# Mutating an antibody Fv against a BrnT family toxin

Target, a BrnT family toxin from Alphaproteobacteria: MAFGDRIFEDDDHLLIPSIREVDGEERFKVVGIVEEKLFTGVFVWRGDLPRFISVRRSNKGEERTYRTAG

Starting binder, heavy chain (HC) and light chain (LC) variable domains: VH: EVQLVQSGAEVKKPGASVKVSCKASGYNITSYFTYWVRQAPGQGLEWIGEIIYSLRKINFNEKFKSRATLTVDTSTSTAYLELSSLRSEDTAVYYCARLMFGTYWGQGTLVTVSS VL: DIQMTQSPSSLSASVGDRVTITCKASQNVYSNLAWFQQKPGKAPKGLIYSASSLQSGVPSRFSGSGSGTDFTLTISSLQPEDFATYYCQQGEYRPFTFGQGTKVEIK

Co-folded model of the target and the binder:
């Protein structure tokens, strides 16, 4: 299982709709806890599966959104 | 555990509509695609469409696009398929499923369309 | 639409046999292929996703392999409870499509 897929295993993960559309390719973020740390995965859909562009530690804005979305 | 529990069997006349429910438990229904698939008696499986509520995305098999509606009620964690203008060839068992990161299927809902 | 063709359509085997079922896609579906088991009157049960990933709770005698257009489901030692119909499904290109099924009968 790719590291980005593990973000979805957080029952409280947050999916963020794309605010950007470039060349018909929508991008999405998933924010969730993996190994006690908050990560953000940036991905596109390939059929029914996410294809991650990047996976990184969440920034302060993403952390605030995650903490308040619950 | 992840569970999908569907509404009971239905008998309909041609031209009517049917609405099948699919209650999800053990996960956040808004964060995953909910798939709808049907299986006519003695036949294979056919994909109808999918919805992922948190992203406001709905995709249909073109065959059903004009007659099918997919919704999610987040307060009850329930997905719905509504199929209108029913014909006898719509007689099938209808399944909901989650196919992301493994596959989880509802128990099926038999819809019988007969005059 | 991507056509999924399974081989064989049916087979008979004895308990303990190694069973191999193939699935061929009409176009490259990369590794976005799942395998399901279905018994009469029951909902499908997931076995393999992403071509080779074993679903939690599925016995290790089940395995999947392949990529692109040619895929294989293997049951290393057939058990009495494996008597069922098996389907492949591609999830790369909409509409998502299923193979016609392979019925496994135990002698």
């Amino acid at each position: 299982m790719a590291f980005g897929d593990r973000i979805f295993e957080d029952d409280d993960h947050l999916l963020i709709p794309s605010i950007r559309e470039v060349d018909g390719e929508e991008r999405f973020k998933v924010v969730g806890i993996v190994e006690e740390k908050l990560f953000t995965g940036v991905f596109v859909w390939r059929g029914d599966l996410p294809r991650f562009i990047s996976v990184r530690r969440s920034n302060k804005g993403e952390e605030r959104t995650y903490r308040t979305a619950g | 555990e992840v569970q999908l529990v569907q509404s009971g069997a239905e008998v309909k006349k041609p031209g009517a509509s049917v609405k099948v429910s699919c209650k999800a438990s053990g996960y956040n229904i808004t964060s995953y695609f909910t798939y709808w698939v049907r299986q006519a008696p003695g036949q294979g499986l056919e994909w109808i469409g999918e919805i992922i509520y948190s992203l406001r995305k709905i995709n249909f098999n073109e065959k059903f696009k004009s007659r099918a509606t997919l919704t999610v009620d987040t307060s009850t964690s329930t997905a719905y398929l509504e199929l209108s203008s029913l014909r006898s060839e719509d007689t099938a068992v209808y399944y909901c499923a989650r196919l992301m990161f493994g596959t989880y299927w509802g128990q099926g809902t038999l819809v019988t369309v007969s005059s | 639409d991507i056509q999924m063709t399974q081989s064989p359509s049916s087979l008979s085997a004895s308990v303990g046999d190694r069973v191999t079922i193939t699935c061929k896609a009409s176009q490259n579906v990369y590794s976005n292929l799942a395998w399901f088991q279905q018994k009469p009157g029951k909902a499908p049960k997931g076995l393999i996703y992403s071509a080779s990933s074993l679903q939690s709770g599925v016995p290790s005698r089940f395995s999947g392999s392949g990529s692109g257009t040619d895929f294989t489901l293997t049951i290393s030692s057939l058990q009495p409870e494996d008597f069922a119909t098996y389907y492949c499904q591609q999830g790369e290109y909409r509409p998502f499509t299923f193979g016609q099924g392979t019925k496994v009968e135990i002698k």

The site spans the target's helical D5 and F8, the loop residue H13, strand residues including L15, F28 and W45, and the G47–D48 loop with its neighbours R46, L49 and P50. Binder residues carry HC or LC, and numbering is sequential along each chain.

All structures and outcomes here are computed, not measured, with each effect drawn from a comparison of predicted interfaces. Each variant is built on the incumbent, the best design so far, and judged against it.

## 1. HC Y35Q and LC Y49D

HC Y35, in CDR-H1, packs against target D48, while framework residue LC Y49 only grazes target M1. Does mutating them to glutamine and aspartate strengthen the binder's hold?

Prediction: No, binding gets weaker.

The variant has no reliable pose. Both mutations remove an aromatic ring, and one adds negative charge facing an acidic site, so either could be responsible.

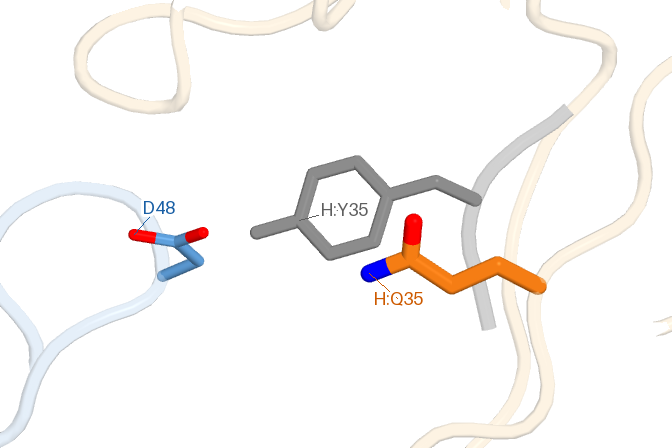
HC Y35Q beside target D48, with the old side chain gray, the new one orange and the target's residues blue. Throughout, dashed lines are the polar contacts of just the one model drawn; only those that persist from model to model count as bonds in the text.

## 2. HC Y32F

HC Y32, in CDR-H1, hydrogen-bonds to the backbone of target F8 and packs on target H13. How does a variant with phenylalanine here stack up against the incumbent?

Prediction: Roughly level, so the tyrosine stays.

HC F32 loses the hydrogen bond but packs on both target residues. The hydroxyl appears dispensable when the ring remains.

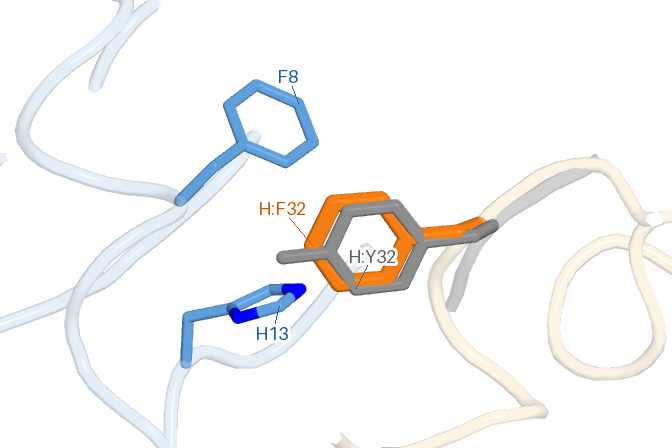
HC Y32F with target F8 and H13.

## 3. LC N32Y

LC N32, in CDR-L1, hydrogen-bonds to target D48 and packs on target L49. What is the net effect of a tyrosine here?

Prediction: A net loss in binding.

The tyrosine gives up both contacts and rests on target R46, while the backbone hydrogen bond from LC G91 shifts from target D48 to G47. The larger ring probably nudges this loop out of register.

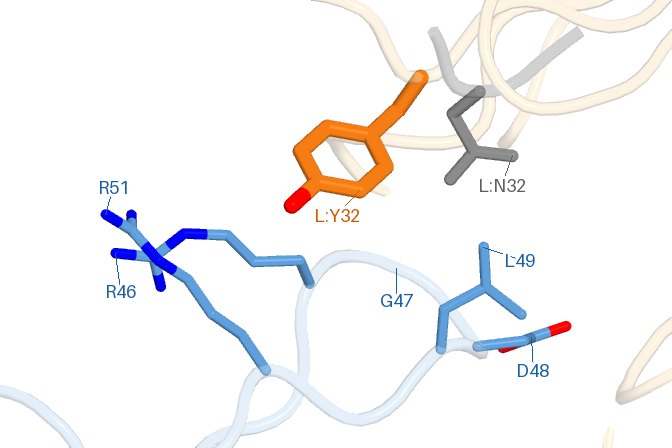
LC N32Y with target R46, G47, D48, L49 and R51.

## 4. LC N32Y and LC F96R

LC N32 contacts target D48 and L49, and LC F96, in CDR-L3, packs on target G47 and D48. Does pairing the tyrosine with an arginine at LC 96 tighten the grip?

Prediction: No, the grip loosens.

No dependable pose emerges. Since LC N32Y alone keeps one, the arginine may disturb the fit further, despite the nearby negative charge.

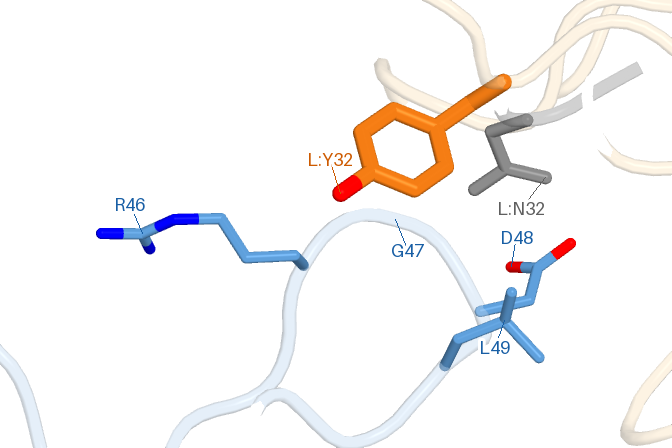
LC N32Y with target R46, G47, D48 and L49.

## 5. HC S31P and HC Y32I

In CDR-H1, HC S31 hydrogen-bonds to target H13. Both it and HC Y32 pack on that histidine, and the tyrosine also bonds to the backbone of target F8. How does the proline and isoleucine variant compare with the incumbent?

Prediction: Far behind it.

The binder cannot be placed with confidence. Proline removes a hydroxyl and constrains the backbone, while isoleucine removes the ring, and either could undo the contact with target H13.

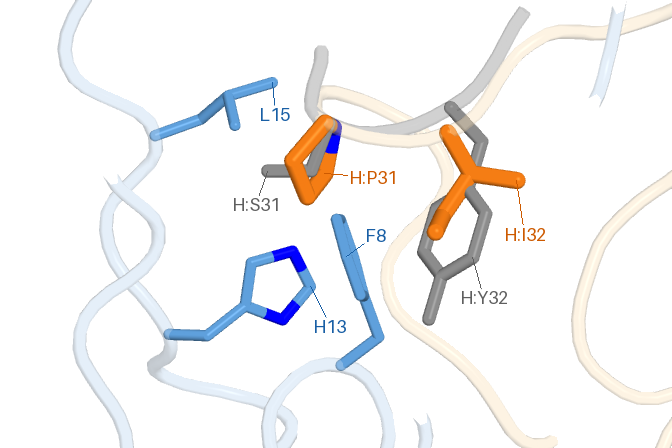
HC S31P and HC Y32I with target F8, H13 and L15.

## 6. HC F101G and LC N32A

HC F101, in CDR-H3, packs on target D5, F8 and P50, and LC N32 holds target D48 and L49. What is the net effect of trimming them to glycine and alanine?

Prediction: A large net loss in binding.

The modelled pose becomes uncertain. Stripping a hydrophobic contact and a hydrogen bond together probably leaves too little support, though their shares cannot be separated.

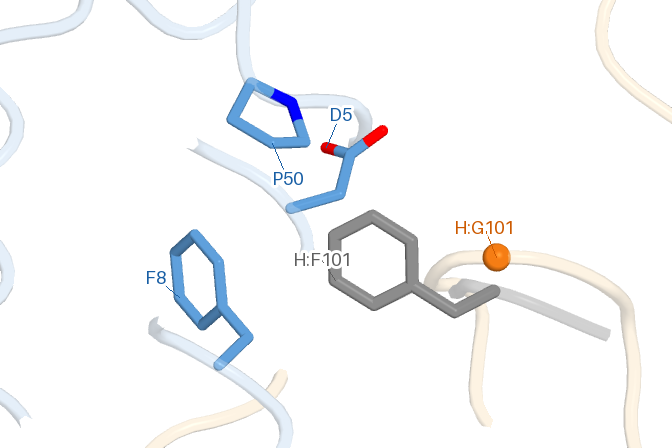
HC F101G with target D5, F8 and P50.

## 7. HC K57Y and LC F96Y

HC K57, in CDR-H2, forms a salt bridge with target E26 and packs on target F28. LC F96 lies against target G47 and D48. Does tyrosine at both positions strengthen binding?

Prediction: Yes, it strengthens binding, and this variant becomes the incumbent.

HC Y57 trades the salt bridge for packing on target F28 and W45. LC Y96 keeps its packing and adds a hydrogen bond to the backbone of target D48. Elsewhere, HC F33 gains contact with target D48, and LC R94 loses its bond to target G47. Either the aromatic packing or the new hydroxyl could explain the gain.

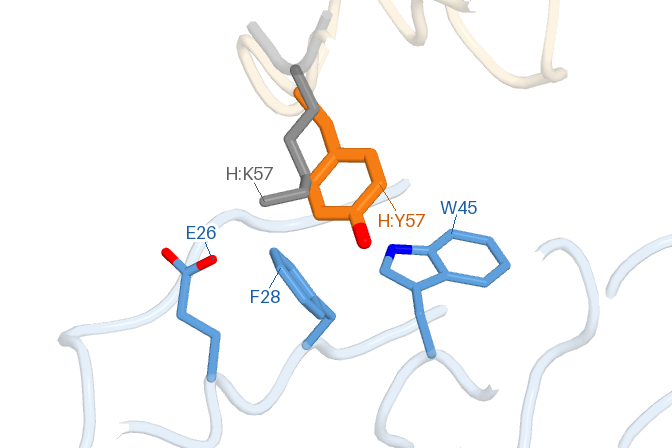
HC K57Y with target E26, F28 and W45.

## 8. HC L99Y and HC F101L

In CDR-H3, HC L99 just brushes target D48, and HC F101 packs on target D5 and F8. Where does a variant with tyrosine and leucine in their places stand against the incumbent?

Prediction: Well behind it.

No convincing pose is found. Tyrosine may crowd the space beside target D48, and leucine may cover the helix less well than a ring does.

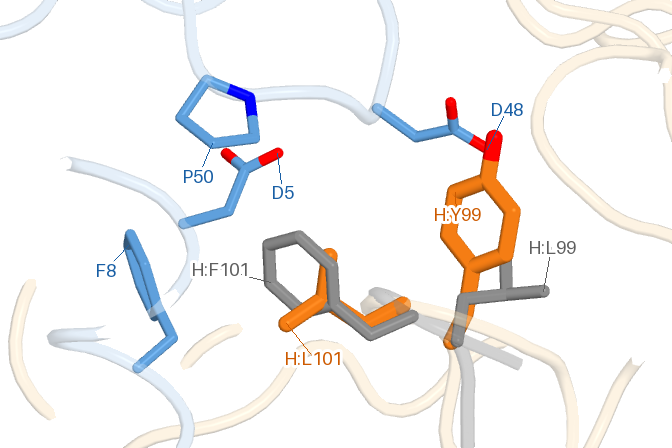
HC F101L and HC L99Y, laid onto the earlier design's pose, with target D5, F8, D48 and P50.

## 9. HC S31N and HC F33R

HC S31 packs on target H13 and bonds to it through its own backbone. HC F33, also in CDR-H1, packs on target W45 and D48. What is the net effect of asparagine and arginine here?

Prediction: A net gain in binding, so both mutations are carried forward.

HC N31 keeps the serine's contacts, adds packing on target L14 and hydrogen-bonds to the backbone of target L15. HC R33 retains the phenylalanine's partners. The longer amide seems to suit the strand backbone, and a positive charge plausibly suits a tryptophan and an aspartate, but neither is tested alone.

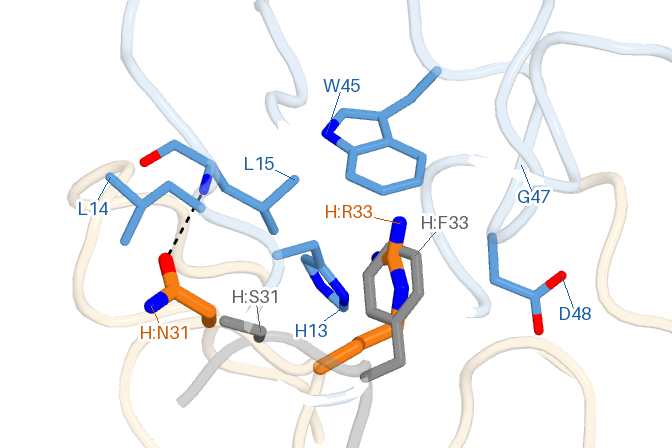
HC S31N and HC F33R with target H13, L14, L15, W45, G47 and D48.

## 10. LC Y96R

LC Y96 packs on target G47 and D48. Does an arginine in its place improve the hold?

Prediction: No, binding gets much weaker.

As in variant 4, there is no reliable pose, and this time the arginine is the only mutation. A flat ring against the loop apparently matters more here than a charge opposite to that of target D48.

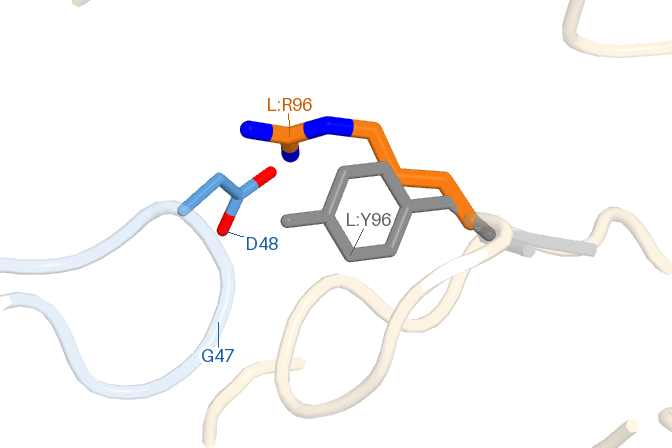
LC Y96R, laid onto the earlier design's pose, with target G47 and D48.

## 11. HC Y57K

HC Y57 packs on target F28 and W45. How does restoring the original lysine stack up against the incumbent?

Prediction: Behind it.

The salt bridge with target E26 returns, but the aromatic packing goes. LC E92 also loses its salt bridge with target R46 and its backbone bond with target G47. This isolated reversal suggests that covering the two target rings is worth more than pairing with the glutamate.

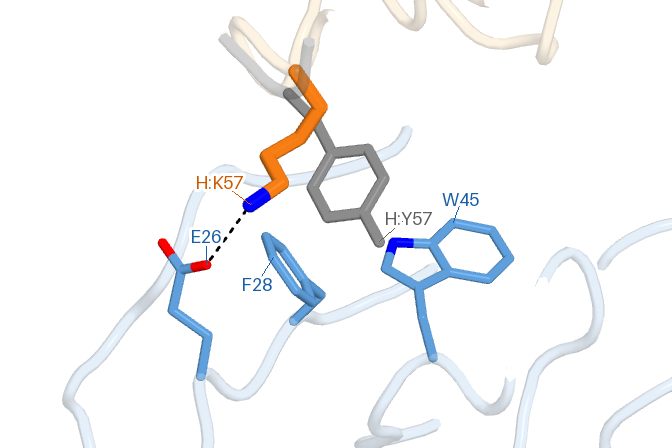
HC Y57K with target E26, F28 and W45.

## 12. HC Y32M and HC I52Y

HC Y32 packs on target H13, and HC I52, in CDR-H2, on target W45. What is the net effect of methionine and tyrosine, respectively?

Prediction: A large net loss in binding.

HC M32 only skims target F8 and H13. HC Y52 packs on target L15 and W45, and HC Y57 gains a hydrogen bond to target E26. However, HC N31 loses target L14 and L15, and HC L55 loses target I16. The added bulk may push these neighbours off the strand, or the missing ring may loosen CDR-H1.

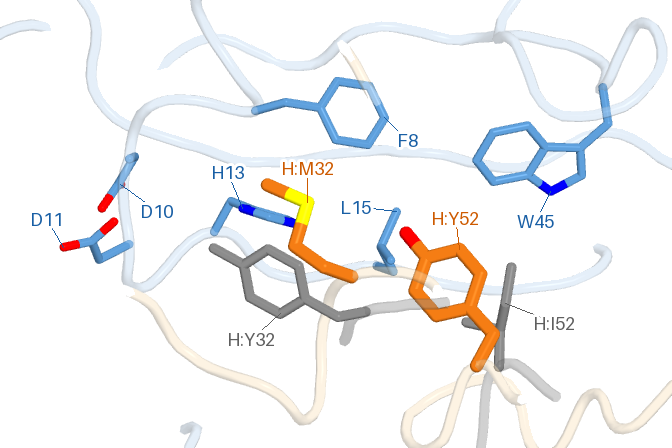
HC I52Y and HC Y32M with target F8, D10, D11, H13, L15 and W45.

## 13. HC F101L and LC Y96I

HC F101 packs on target D5, F8 and P50, and LC Y96 on target G47 and D48. Does replacing both rings with aliphatic side chains strengthen binding?

Prediction: No, it weakens binding sharply.

HC L101 keeps target D5 and P50 but misses F8, and LC I96 makes no lasting contact. HC Y35 and HC Y57 also lose their packing. Hydrophobicity alone seems insufficient, with ring size and shape probably needed in at least one position.

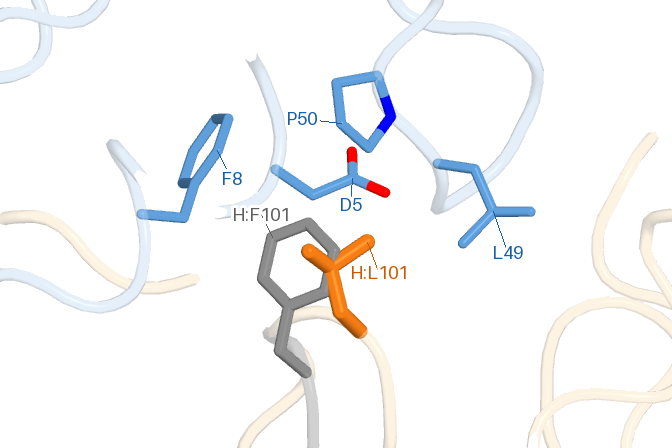
HC F101L with target D5, F8, L49 and P50.

## 14. HC L99R

HC L99 makes only glancing contact with target D48. How does an arginine variant compare with the incumbent?

Prediction: Ahead of it, and it becomes the new incumbent.

HC R99 packs on target D48 and forms a salt bridge with it. HC R33 gains a hydrogen bond to that aspartate's backbone and HC F101 reaches target L49, although HC Y35 stops packing on the aspartate. Unlike at LC 96, arginine here supplies the charge without sacrificing a ring contact, which likely explains the difference.

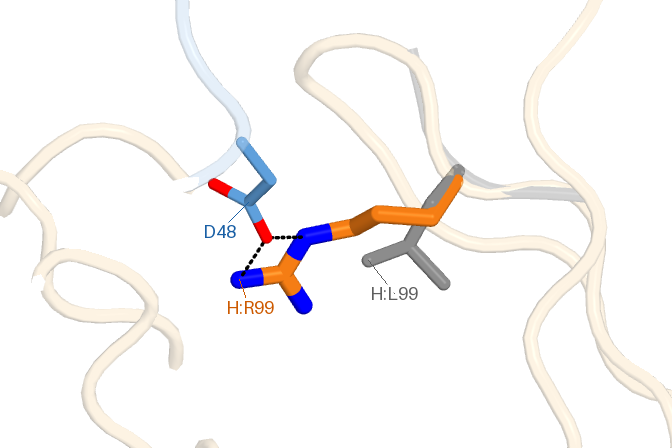
HC L99R with target D48.

## 15. HC N31S and HC Y57K

HC N31 packs on target H13 and L14 and hydrogen-bonds to the backbone of target H13 and L15. HC Y57 covers target F28 and W45. What is the net effect of reverting both?

Prediction: A large net loss in binding.

HC S31 contacts only target H13. HC K57 pairs with target E26 and touches F28 but not W45, and HC R33 loses its bond to target D48. The drop exceeds that of HC Y57K alone, suggesting that the asparagine contributes, though the two variants have different incumbents.

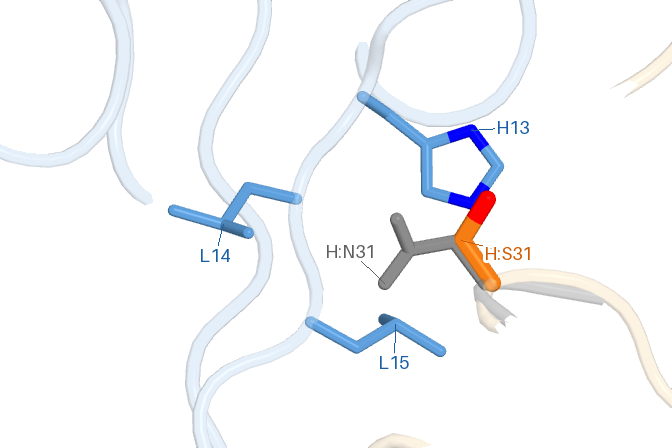
HC N31S with target H13, L14 and L15.

## 16. HC T30A and HC F101G

HC T30 has no persistent contact with the target, whereas HC F101 packs on target D5, F8, L49 and P50. Does shrinking them to alanine and glycine strengthen the hold?

Prediction: No, the hold gets weaker.

Neither new residue keeps steady contact, and HC R33 loses its bond to the backbone of target D48. The missing phenylalanine ring is the likelier cause, although an indirect effect of the alanine cannot be excluded.

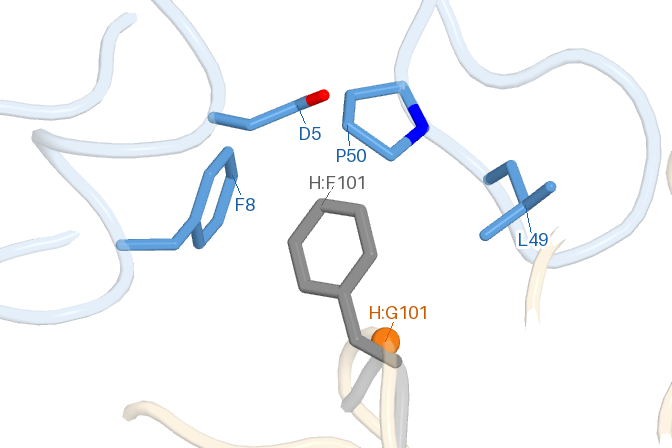
HC F101G with target D5, F8, L49 and P50.

## 17. LC E92A

LC E92, in CDR-L3, makes a backbone-to-backbone hydrogen bond with target G47. How does an alanine variant stack up against the incumbent?

Prediction: Far behind it.

The pose is no longer trustworthy. Alanine could make the same backbone bond, so that contact does not explain the result. The glutamate pairs with target R46 in an earlier incumbent, hinting that its charge may matter.

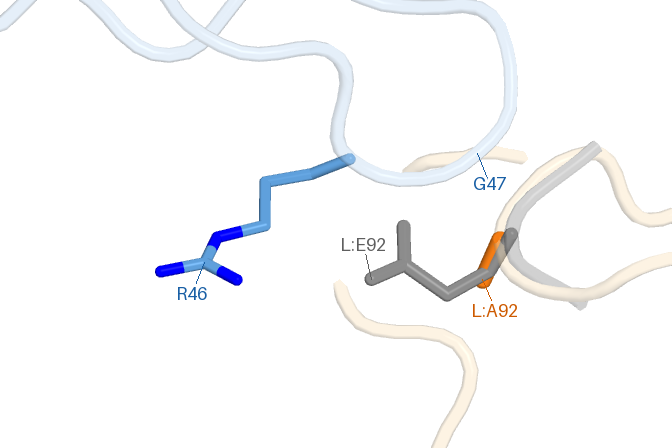
LC E92A, laid onto the earlier design's pose, with target R46 and G47.

## 18. LC N32R and LC G91V

LC N32 hydrogen-bonds to target D48 and packs on target L49, while LC G91, in CDR-L3, bonds backbone to backbone with the same aspartate. What is the net effect of arginine and valine here?

Prediction: A large net loss in binding.

The variant finds no well-defined pose. Both side chains grow where the target loop comes close, so crowding is plausible, and valine may also disfavor the backbone shape that glycine allows.

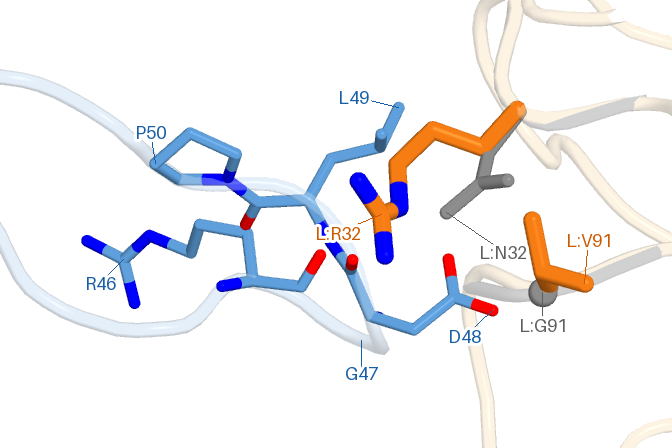
LC N32R and LC G91V, laid onto the earlier design's pose, with target R46, G47, D48, L49 and P50.

## The final design

The overall best is variant 14, carrying HC S31N, HC F33R, HC K57Y, HC L99R and LC F96Y. Its modelled interface is confident, and it is predicted to bind far better than the starting design.

Final sequence: VH: EVQLVQSGAEVKKPGASVKVSCKASGYNITNYRTYWVRQAPGQGLEWIGEIIYSLRYINFNEKFKSRATLTVDTSTSTAYLELSSLRSEDTAVYYCARRMFGTYWGQGTLVTVSS VL: DIQMTQSPSSLSASVGDRVTITCKASQNVYSNLAWFQQKPGKAPKGLIYSASSLQSGVPSRFSGSGSGTDFTLTISSLQPEDFATYYCQQGEYRPYTFGQGTKVEIK

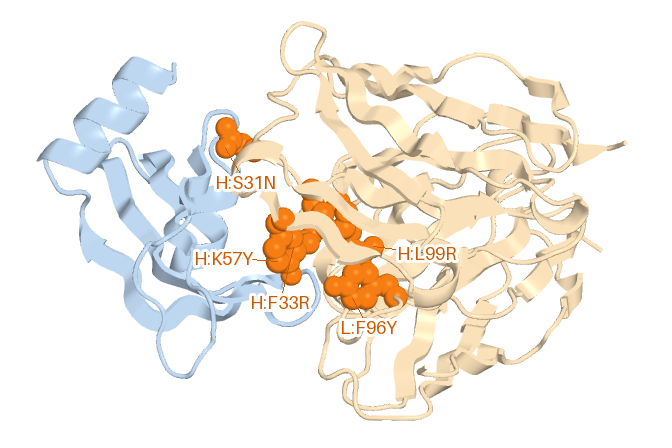
The whole final complex, with the target pale blue, the binder pale orange and the side chains that differ from the start as orange spheres.

## What this target wants

The predictions favor surrounding the target's G47–D48 loop. HC R99 supplies a salt bridge to the aspartate, HC R33, HC Y35 and LC N32 add hydrogen bonds, and LC G91 and LC E92 pair with the loop's backbone. An aromatic ring at LC 96 lies against it.

They also favor covering the target's hydrophobic surfaces, with tyrosine at HC 57 on F28 and W45, HC I52 and HC L55 alongside, and phenylalanine at HC 101 against F8, L49 and P50. Along target H13 to L15, they prefer asparagine at HC 31 next to a ring at HC 32, either tyrosine or phenylalanine.

The clearest mutations to avoid, each predicted to weaken binding on its own, are arginine at LC 96, tyrosine at LC 32, alanine at LC 92 and lysine at HC 57. Paired mutations also caution against removing the rings at HC 32 and HC 101 or adding bulk at HC 52 and LC 91.